Q: The target is a DUF1330 domain-containing protein from Actinomycetota, with this sequence: MPEPQKPLHLCCLLWAHDDTADALTRYEDTVLDLLAEHGGAVVSRVIGAGHDGTPHEVQILSMADRDALDAYLADPRRVALADERDRTIARTDVFEVDIRTGGTSSL

The starting nanobody, numbered sequentially along its chain, is: EVQLVESGGGVVQPGGSLRLSCAASGSILDIYLLYWYRQAAGIERELIATISSNGFTYYVDSVKGRFTISRDNSENTMYLQMNSLRAEDTGLYYCAAILLSEEWGPDYWGQGTLVTVSS

Structure prediction before any mutation:
């Protein structure tokens, strides 16, 4: 009995260490390309200044399922960047979300 | 929630063997990925081997065929069997883990164990 495919949507909040914001963005450029190889997609990616405790990046990600997410996290190319991740990212928060579009009514 | 402690490092002659252990406290069955890094003096540390919860392994080319990673869930321990050791294998060896329940949190790291290969 086939089960319906339900994509996994994630909100990822990223905070840099002091003076590592540019390096964080470059690290994320690299690993988000790997996410795509595992069938993931970057739905939205925004970069802020990180003032007043706000995150440097907010990413909305889509994965086919948790198996795809697990494969991405264990990718040796991602794991090989663990020191760069630790040097550039001070905090990561990730949680499941539902994606809604717009805020305007239409017929 | 997991502490990792490496052991088994030491001094060995070229061509010799060592077996490193990485003992985990806590719920080793929650560990999705276990892996080894090493750091030689003056060099960025590097990934050398991984083992997933389903037994898939990965090795970098420089150790492939000489090193074997394994895990023993009943002993809460990961091993790195290192054969045909070379001077360039000298370094500080770290074990690390990714937990299933904290996949997005920081990886867990041991303190390192020193391996010296000298003639």

A: All structures and outcomes here are computational predictions, not experimental measurements.

Q: What does replacing binder Leu100 with Arg do in CDR3?

A: Leu100 to Arg improves predicted binding. The leucine has no lasting contact with the target, whereas the arginine forms a salt bridge with target Asp70. It also lies near the like charge of target Arg66, but the attraction appears to outweigh that repulsion. This mutant becomes the parent sequence, the best so far and the basis for comparison.

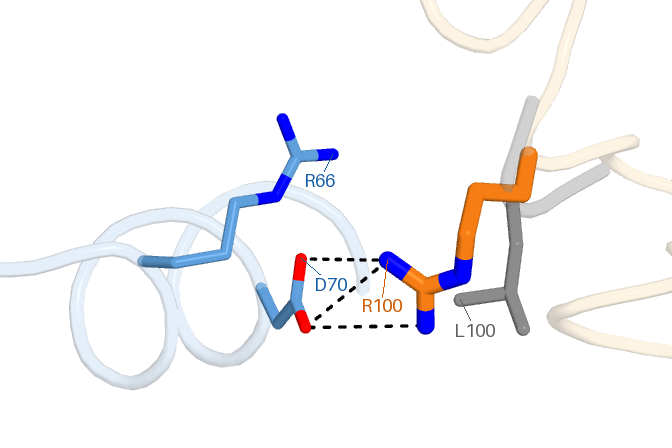
Leu100 to Arg, with the old side chain in gray, the new one in orange, and target Arg66 and Asp70 in blue. Only one of the repeated predictions is pictured each time, with dashes for its possible hydrogen bonds; the text goes by what most predictions agree on, which may be fewer bonds.

Q: What about Phe56 to Ser, in the binder's CDR2?

A: The modelled interface improves, and the replacement is kept. Neither side chain steadily engages the target. Elsewhere, binder Glu44 gains a salt bridge with target Arg87, while binder Trp104 and Trp109 lose contact with target Leu10 and Ala82, respectively. These mixed, indirect changes do not clearly explain the gain.

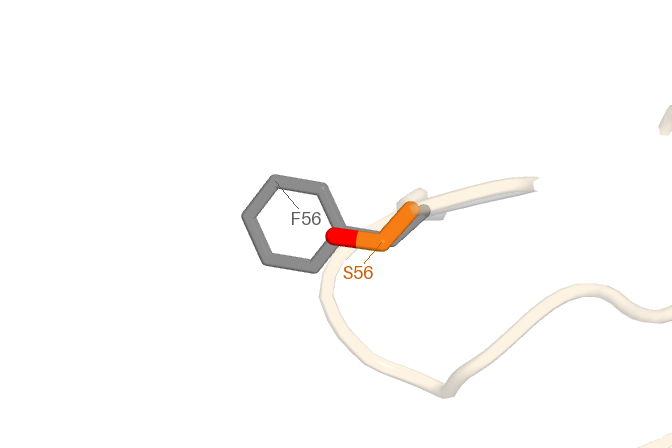
Phe56 to Ser, with no target residue near enough to be drawn.

Q: How does Tyr32 to Phe fare in the binder's CDR1?

A: It outperforms the parent sequence in silico and is carried forward. The tyrosine hydrogen-bonds to the backbone of target Asp70 and Ala74 and lies against those residues and Leu73. Phenylalanine gives up the hydrogen bonds but keeps the packing. The ring seems to be the useful part, and the hydroxyl's bonds may not repay the cost of removing it from water.

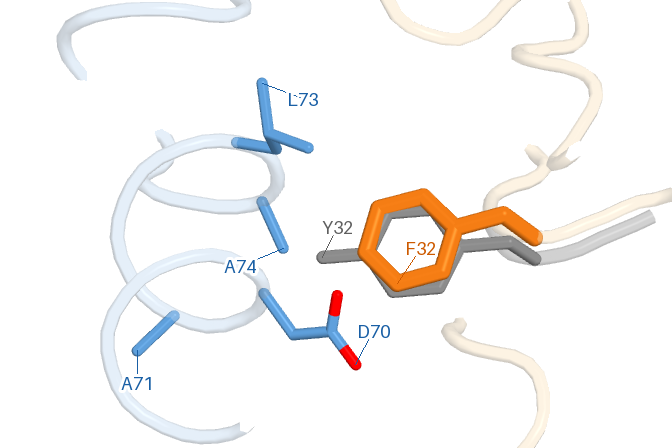
Tyr32 to Phe beside target Asp70, Ala71, Leu73 and Ala74.

Q: And Pro106 to Ala, in CDR3?

A: Predicted binding is essentially unchanged, so the parent sequence stays. Both residues only graze target Arg85 and Asp86. Proline restricts the backbone more than alanine does, but that restraint seems to matter little here.

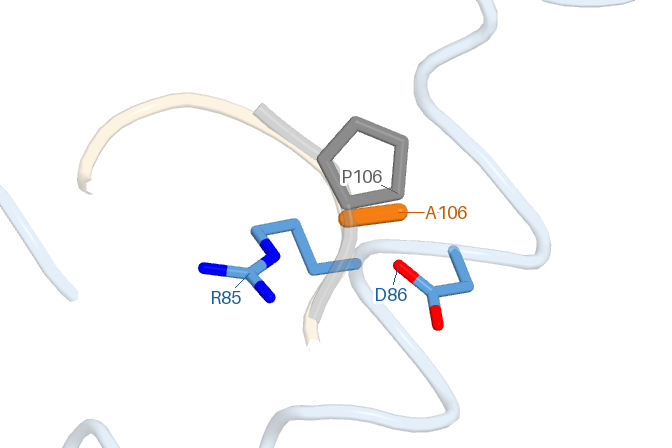
Pro106 to Ala near target Arg85 and Asp86.

Q: What happens with Ile98 to Tyr in the same loop?

A: Predicted binding is much weaker, and isoleucine is retained. It makes only glancing contact with target Leu73 and Arg78, while tyrosine rests against Leu73. That closer contact does not account for the loss. One possibility is that the larger ring fits poorly at the base of CDR3.

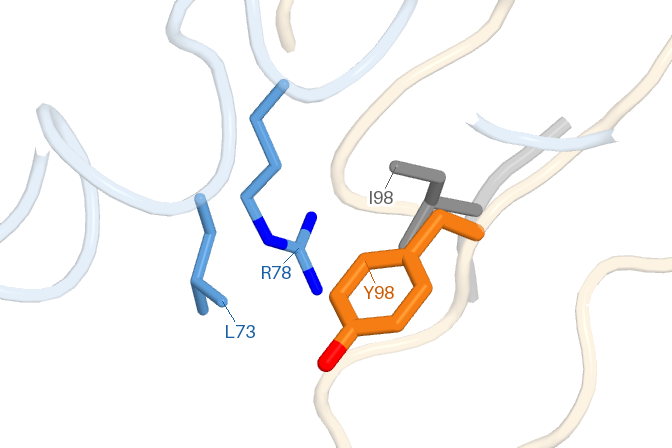
Ile98 to Tyr with target Leu73 and Arg78.

Q: What is the effect of Tyr58 to Leu in CDR2?

A: The modelled interface deteriorates, so tyrosine stays. Either side chain meets target Pro76, but in the mutant, binder Arg45 no longer packs against target Asp83. Aromatic rings often stack well on proline, so a poorer fit for leucine may contribute alongside that indirect loss.

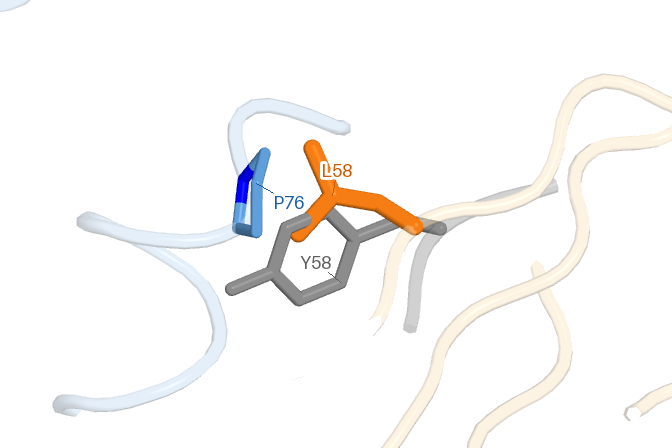
Tyr58 to Leu next to target Pro76.

Q: How does Glu103 to Trp, in CDR3, compare?

A: It performs about as well as the parent sequence in silico and is not adopted. The glutamate forms a salt bridge with target Arg66 and touches Leu73, though it sits near the like charge of Asp70. Tryptophan instead covers target Leu10, Leu69, Leu73 and Val94, and binder Arg100 gains a backbone hydrogen bond with target Arg66. However, binder Trp104 loses its contact with target Leu69 and Leu73. The neighboring tryptophans appear to compete for one hydrophobic patch, leaving no net gain.

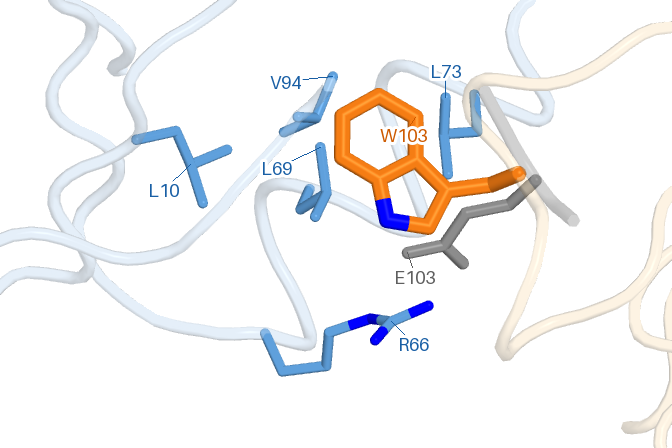
Glu103 to Trp among target Leu10, Arg66, Leu69, Leu73 and Val94.

Q: What follows from Asp107 to Lys, also in CDR3?

A: It is predicted to destabilize the complex greatly and is dropped. The aspartate just brushes target Ala82. Lysine makes a salt bridge with target Asp86, and binder Thr50 gains contact with target Val79. Yet binder Leu33 loses its contact with Val79, and binder Tyr37 loses its hydrogen bonds to the backbone of target Val79 and Ala80. The new charge pair apparently cannot make up for this disruption.

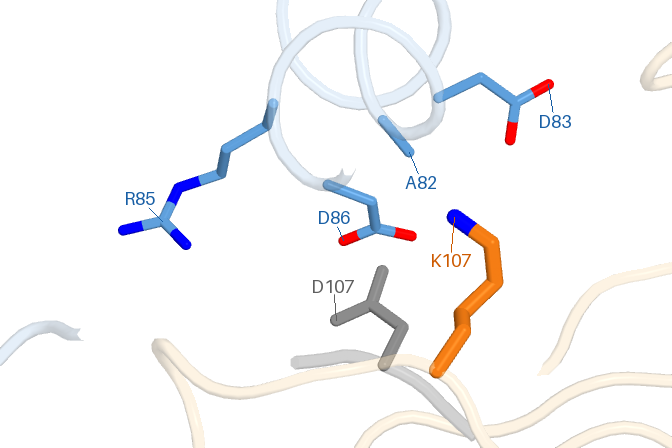
Asp107 to Lys alongside target Ala82, Asp83, Arg85 and Asp86.

Q: What about binder Arg100 to Ser?

A: Predicted binding is reduced, and arginine remains. Serine finds no steady partner on the target. The replacement removes the like-charge encounter with target Arg66, but also the salt bridge with Asp70, which seems to count for more.

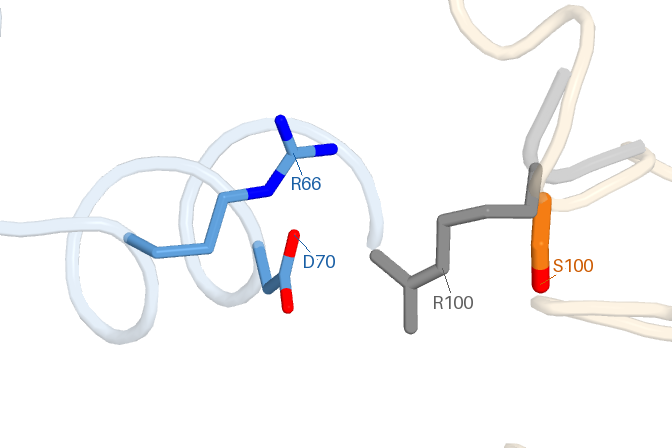
Arg100 to Ser with target Arg66 and Asp70.

Q: And Leu33 to Phe, in CDR1?

A: This mutant underperforms by a wide margin in silico and is set aside. The leucine nestles against target Ala74 and Val79. With phenylalanine, the binder cannot be placed reliably on the target, so its contacts are unknown. The rigid ring may not fit the space that leucine fills.

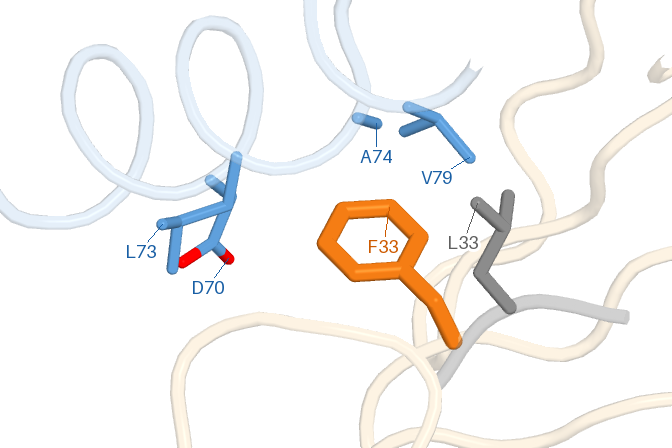
Leu33 to Phe with target Asp70, Leu73, Ala74 and Val79.

Q: What does binder Asp107 to Val do?

A: The modelled interface deteriorates sharply, so aspartate is kept. Valine, like aspartate, only skims target Ala82, but binder Tyr37 loses its hydrogen bond to the backbone of that residue. Since lysine also disturbs Tyr37, Asp107 may help maintain the geometry that lets this framework residue reach the target.

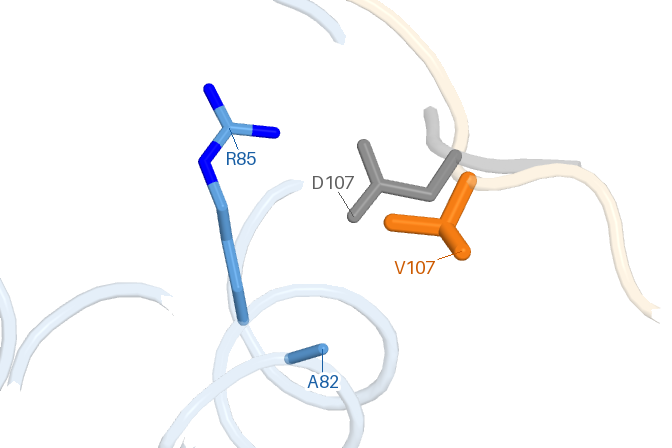
Asp107 to Val near target Ala82 and Arg85.

Q: How does binder Leu33 to Met turn out?

A: Predicted binding is greatly reduced, and leucine stays. No dependable binding arrangement emerges to compare with leucine's contacts at target Ala74 and Val79. Methionine is hydrophobic, flexible and similar in size, so bulk alone is unlikely to explain both replacements here. The site may need leucine's branched shape.

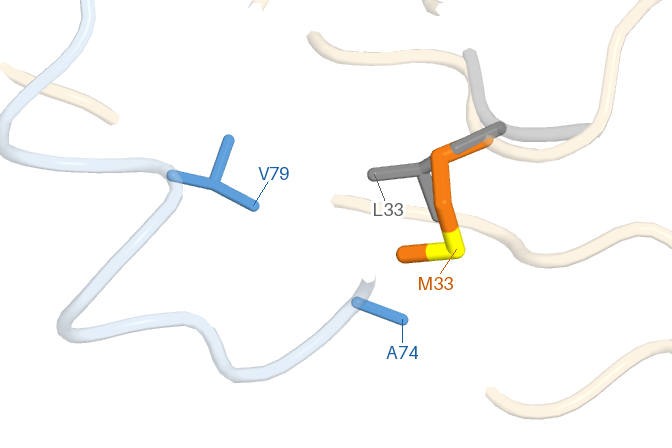
Leu33 to Met, overlaid on the pose of the parent sequence, with target Ala74 and Val79.

Q: What about Phe32 to Leu, at the adjacent binder position?

A: Predicted binding is about the same, and the parent sequence keeps phenylalanine. Leucine still lies against target Asp70 and Leu73, though no longer against Ala74. This suggests that a nonpolar side chain can serve here without being aromatic.

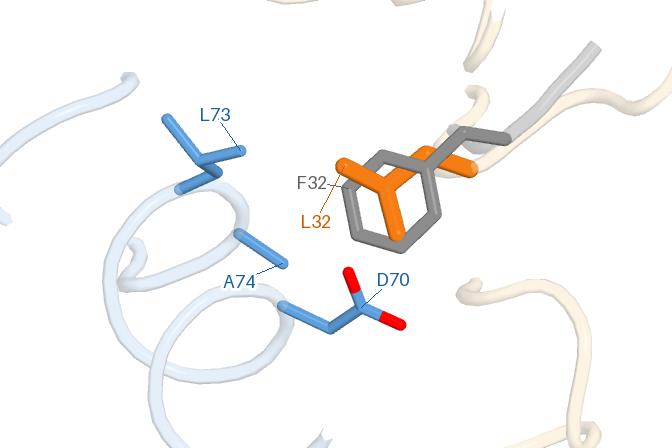
Phe32 to Leu beside target Asp70, Leu73 and Ala74.

Q: And binder Phe32 to Lys?

A: The replacement is predicted to destabilize the complex and is not kept. Lysine forms a salt bridge with target Asp70, but approaches the positive Arg66 and gives up the ring's packing against Asp70, Leu73 and Ala74. Nonpolar contact seems worth more at this position than a charge pair.

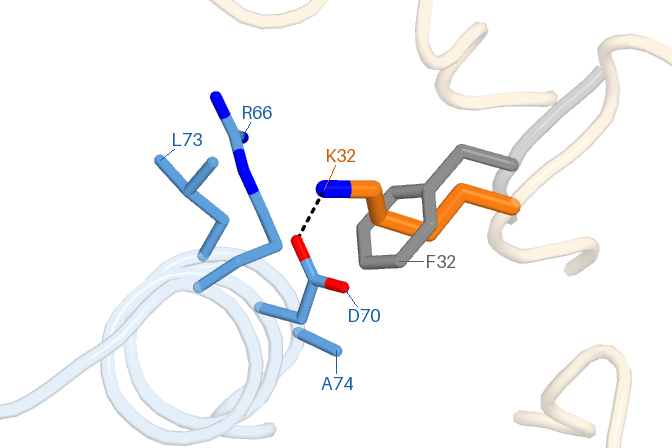
Phe32 to Lys with target Arg66, Asp70, Leu73 and Ala74.

Q: What happens with binder Arg100 to Leu, which restores the starting residue?

A: Predicted binding is weaker, so arginine is retained. Leucine again makes no persistent contact, and the salt bridge with target Asp70 disappears. Arginine's advantage thus holds with binder Ser56 and Phe32 in place.

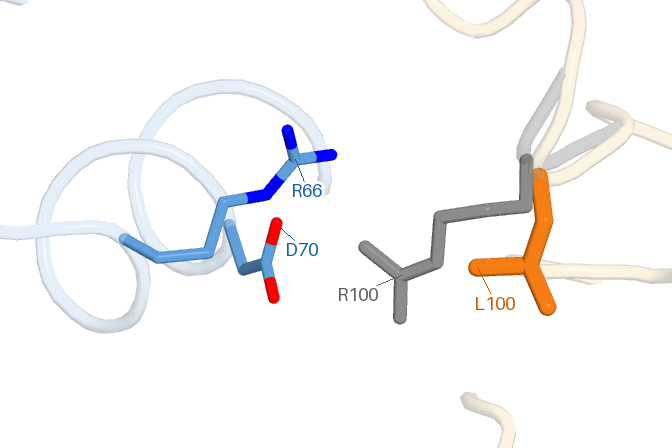
Arg100 to Leu near target Arg66 and Asp70.

Q: How does binder Arg100 to Glu fare?

A: It underperforms the parent sequence in silico and is discarded. Glutamate could in principle pair with target Arg66, but it settles into no steady contact, and the bridge to Asp70 is lost. As with serine and leucine, that loss is the likely cause.

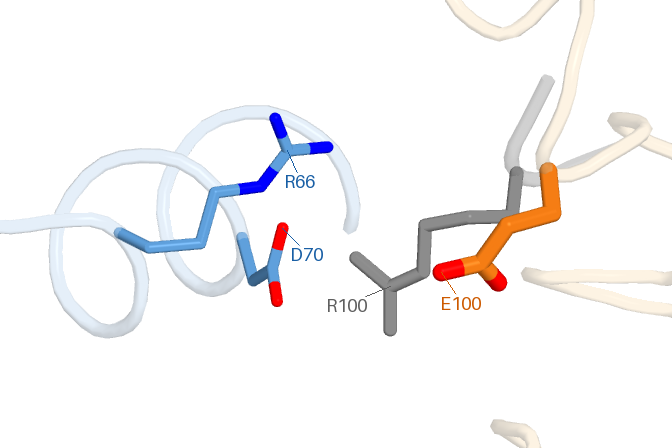
Arg100 to Glu alongside target Arg66 and Asp70.

Q: What is the result of binder Phe32 to Arg?

A: Predicted binding is far weaker, and phenylalanine stays. The ring sits against target Asp70, Leu73 and Ala74, whereas the mutant's placement is too uncertain to assign contacts. By analogy with lysine, lost packing and a positive charge near target Arg66 may contribute, though the greater size of this loss is unexplained.

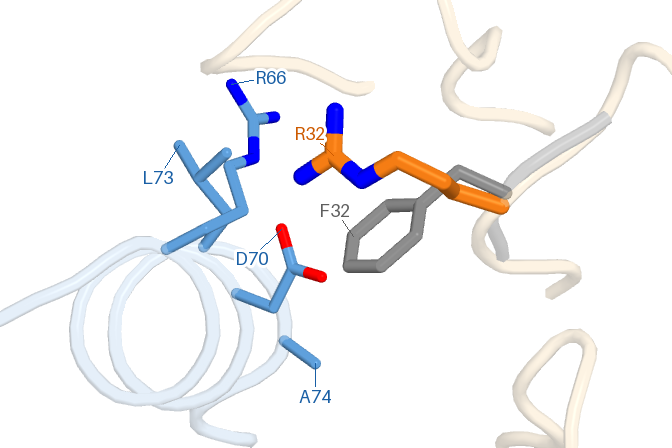
Phe32 to Arg, overlaid on the pose of the parent sequence, with target Arg66, Asp70, Leu73 and Ala74.

Q: Which design comes out best overall?

A: The one combining Leu100 to Arg, Phe56 to Ser and Tyr32 to Phe. It far outperforms the starting nanobody in silico, and its interface is predicted with confidence. Its sequence is: EVQLVESGGGVVQPGGSLRLSCAASGSILDIFLLYWYRQAAGIERELIATISSNGSTYYVDSVKGRFTISRDNSENTMYLQMNSLRAEDTGLYYCAAILRSEEWGPDYWGQGTLVTVSS

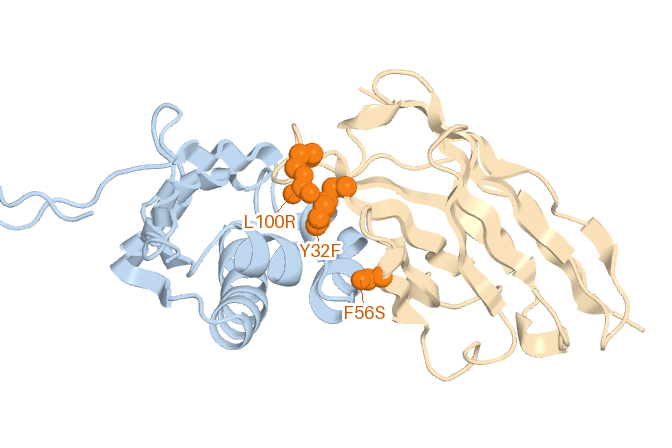
The final complex, with the target in pale blue, the binder in pale orange, and the side chains that differ from the start as orange spheres.

Q: What does this target want from a binder?

A: The predictions favor well-fitted nonpolar side chains along a mostly helical surface, supported by specific polar contacts. In CDR1, they favor Phe or Leu at position 32, against target Asp70 and Leu73, and Leu33 against target Ala74 and Val79. In CDR3, they favor Arg100 paired with target Asp70. Binder Trp104 covers target Leu69, Tyr72, Leu73 and Val94, and both it and Gly105 make backbone hydrogen bonds with target Arg85. Binder Glu103 pairs with target Arg66, although Trp does about as well there, as does Ala at binder position 106. In CDR2, Tyr58 is preferred to Leu against target Pro76, and Ser56 to Phe, for unclear reasons.

The rest of the modelled interface lies around target Val79. Binder Tyr35 touches it, and framework Leu47 spans target Pro76, Val79 and Ala80. Framework Tyr37 hydrogen-bonds to the backbone of target Val79, Ala80 and Ala82, while framework Arg45 pairs with target Asp83.

On the binder, the predictions argue against a positive charge at 32, Phe or Met at 33, Tyr at 98, and giving up Arg100 or Asp107. A new salt bridge is not favored when it costs existing packing or hydrogen bonds, and a residue that hardly meets the target is not necessarily free to change.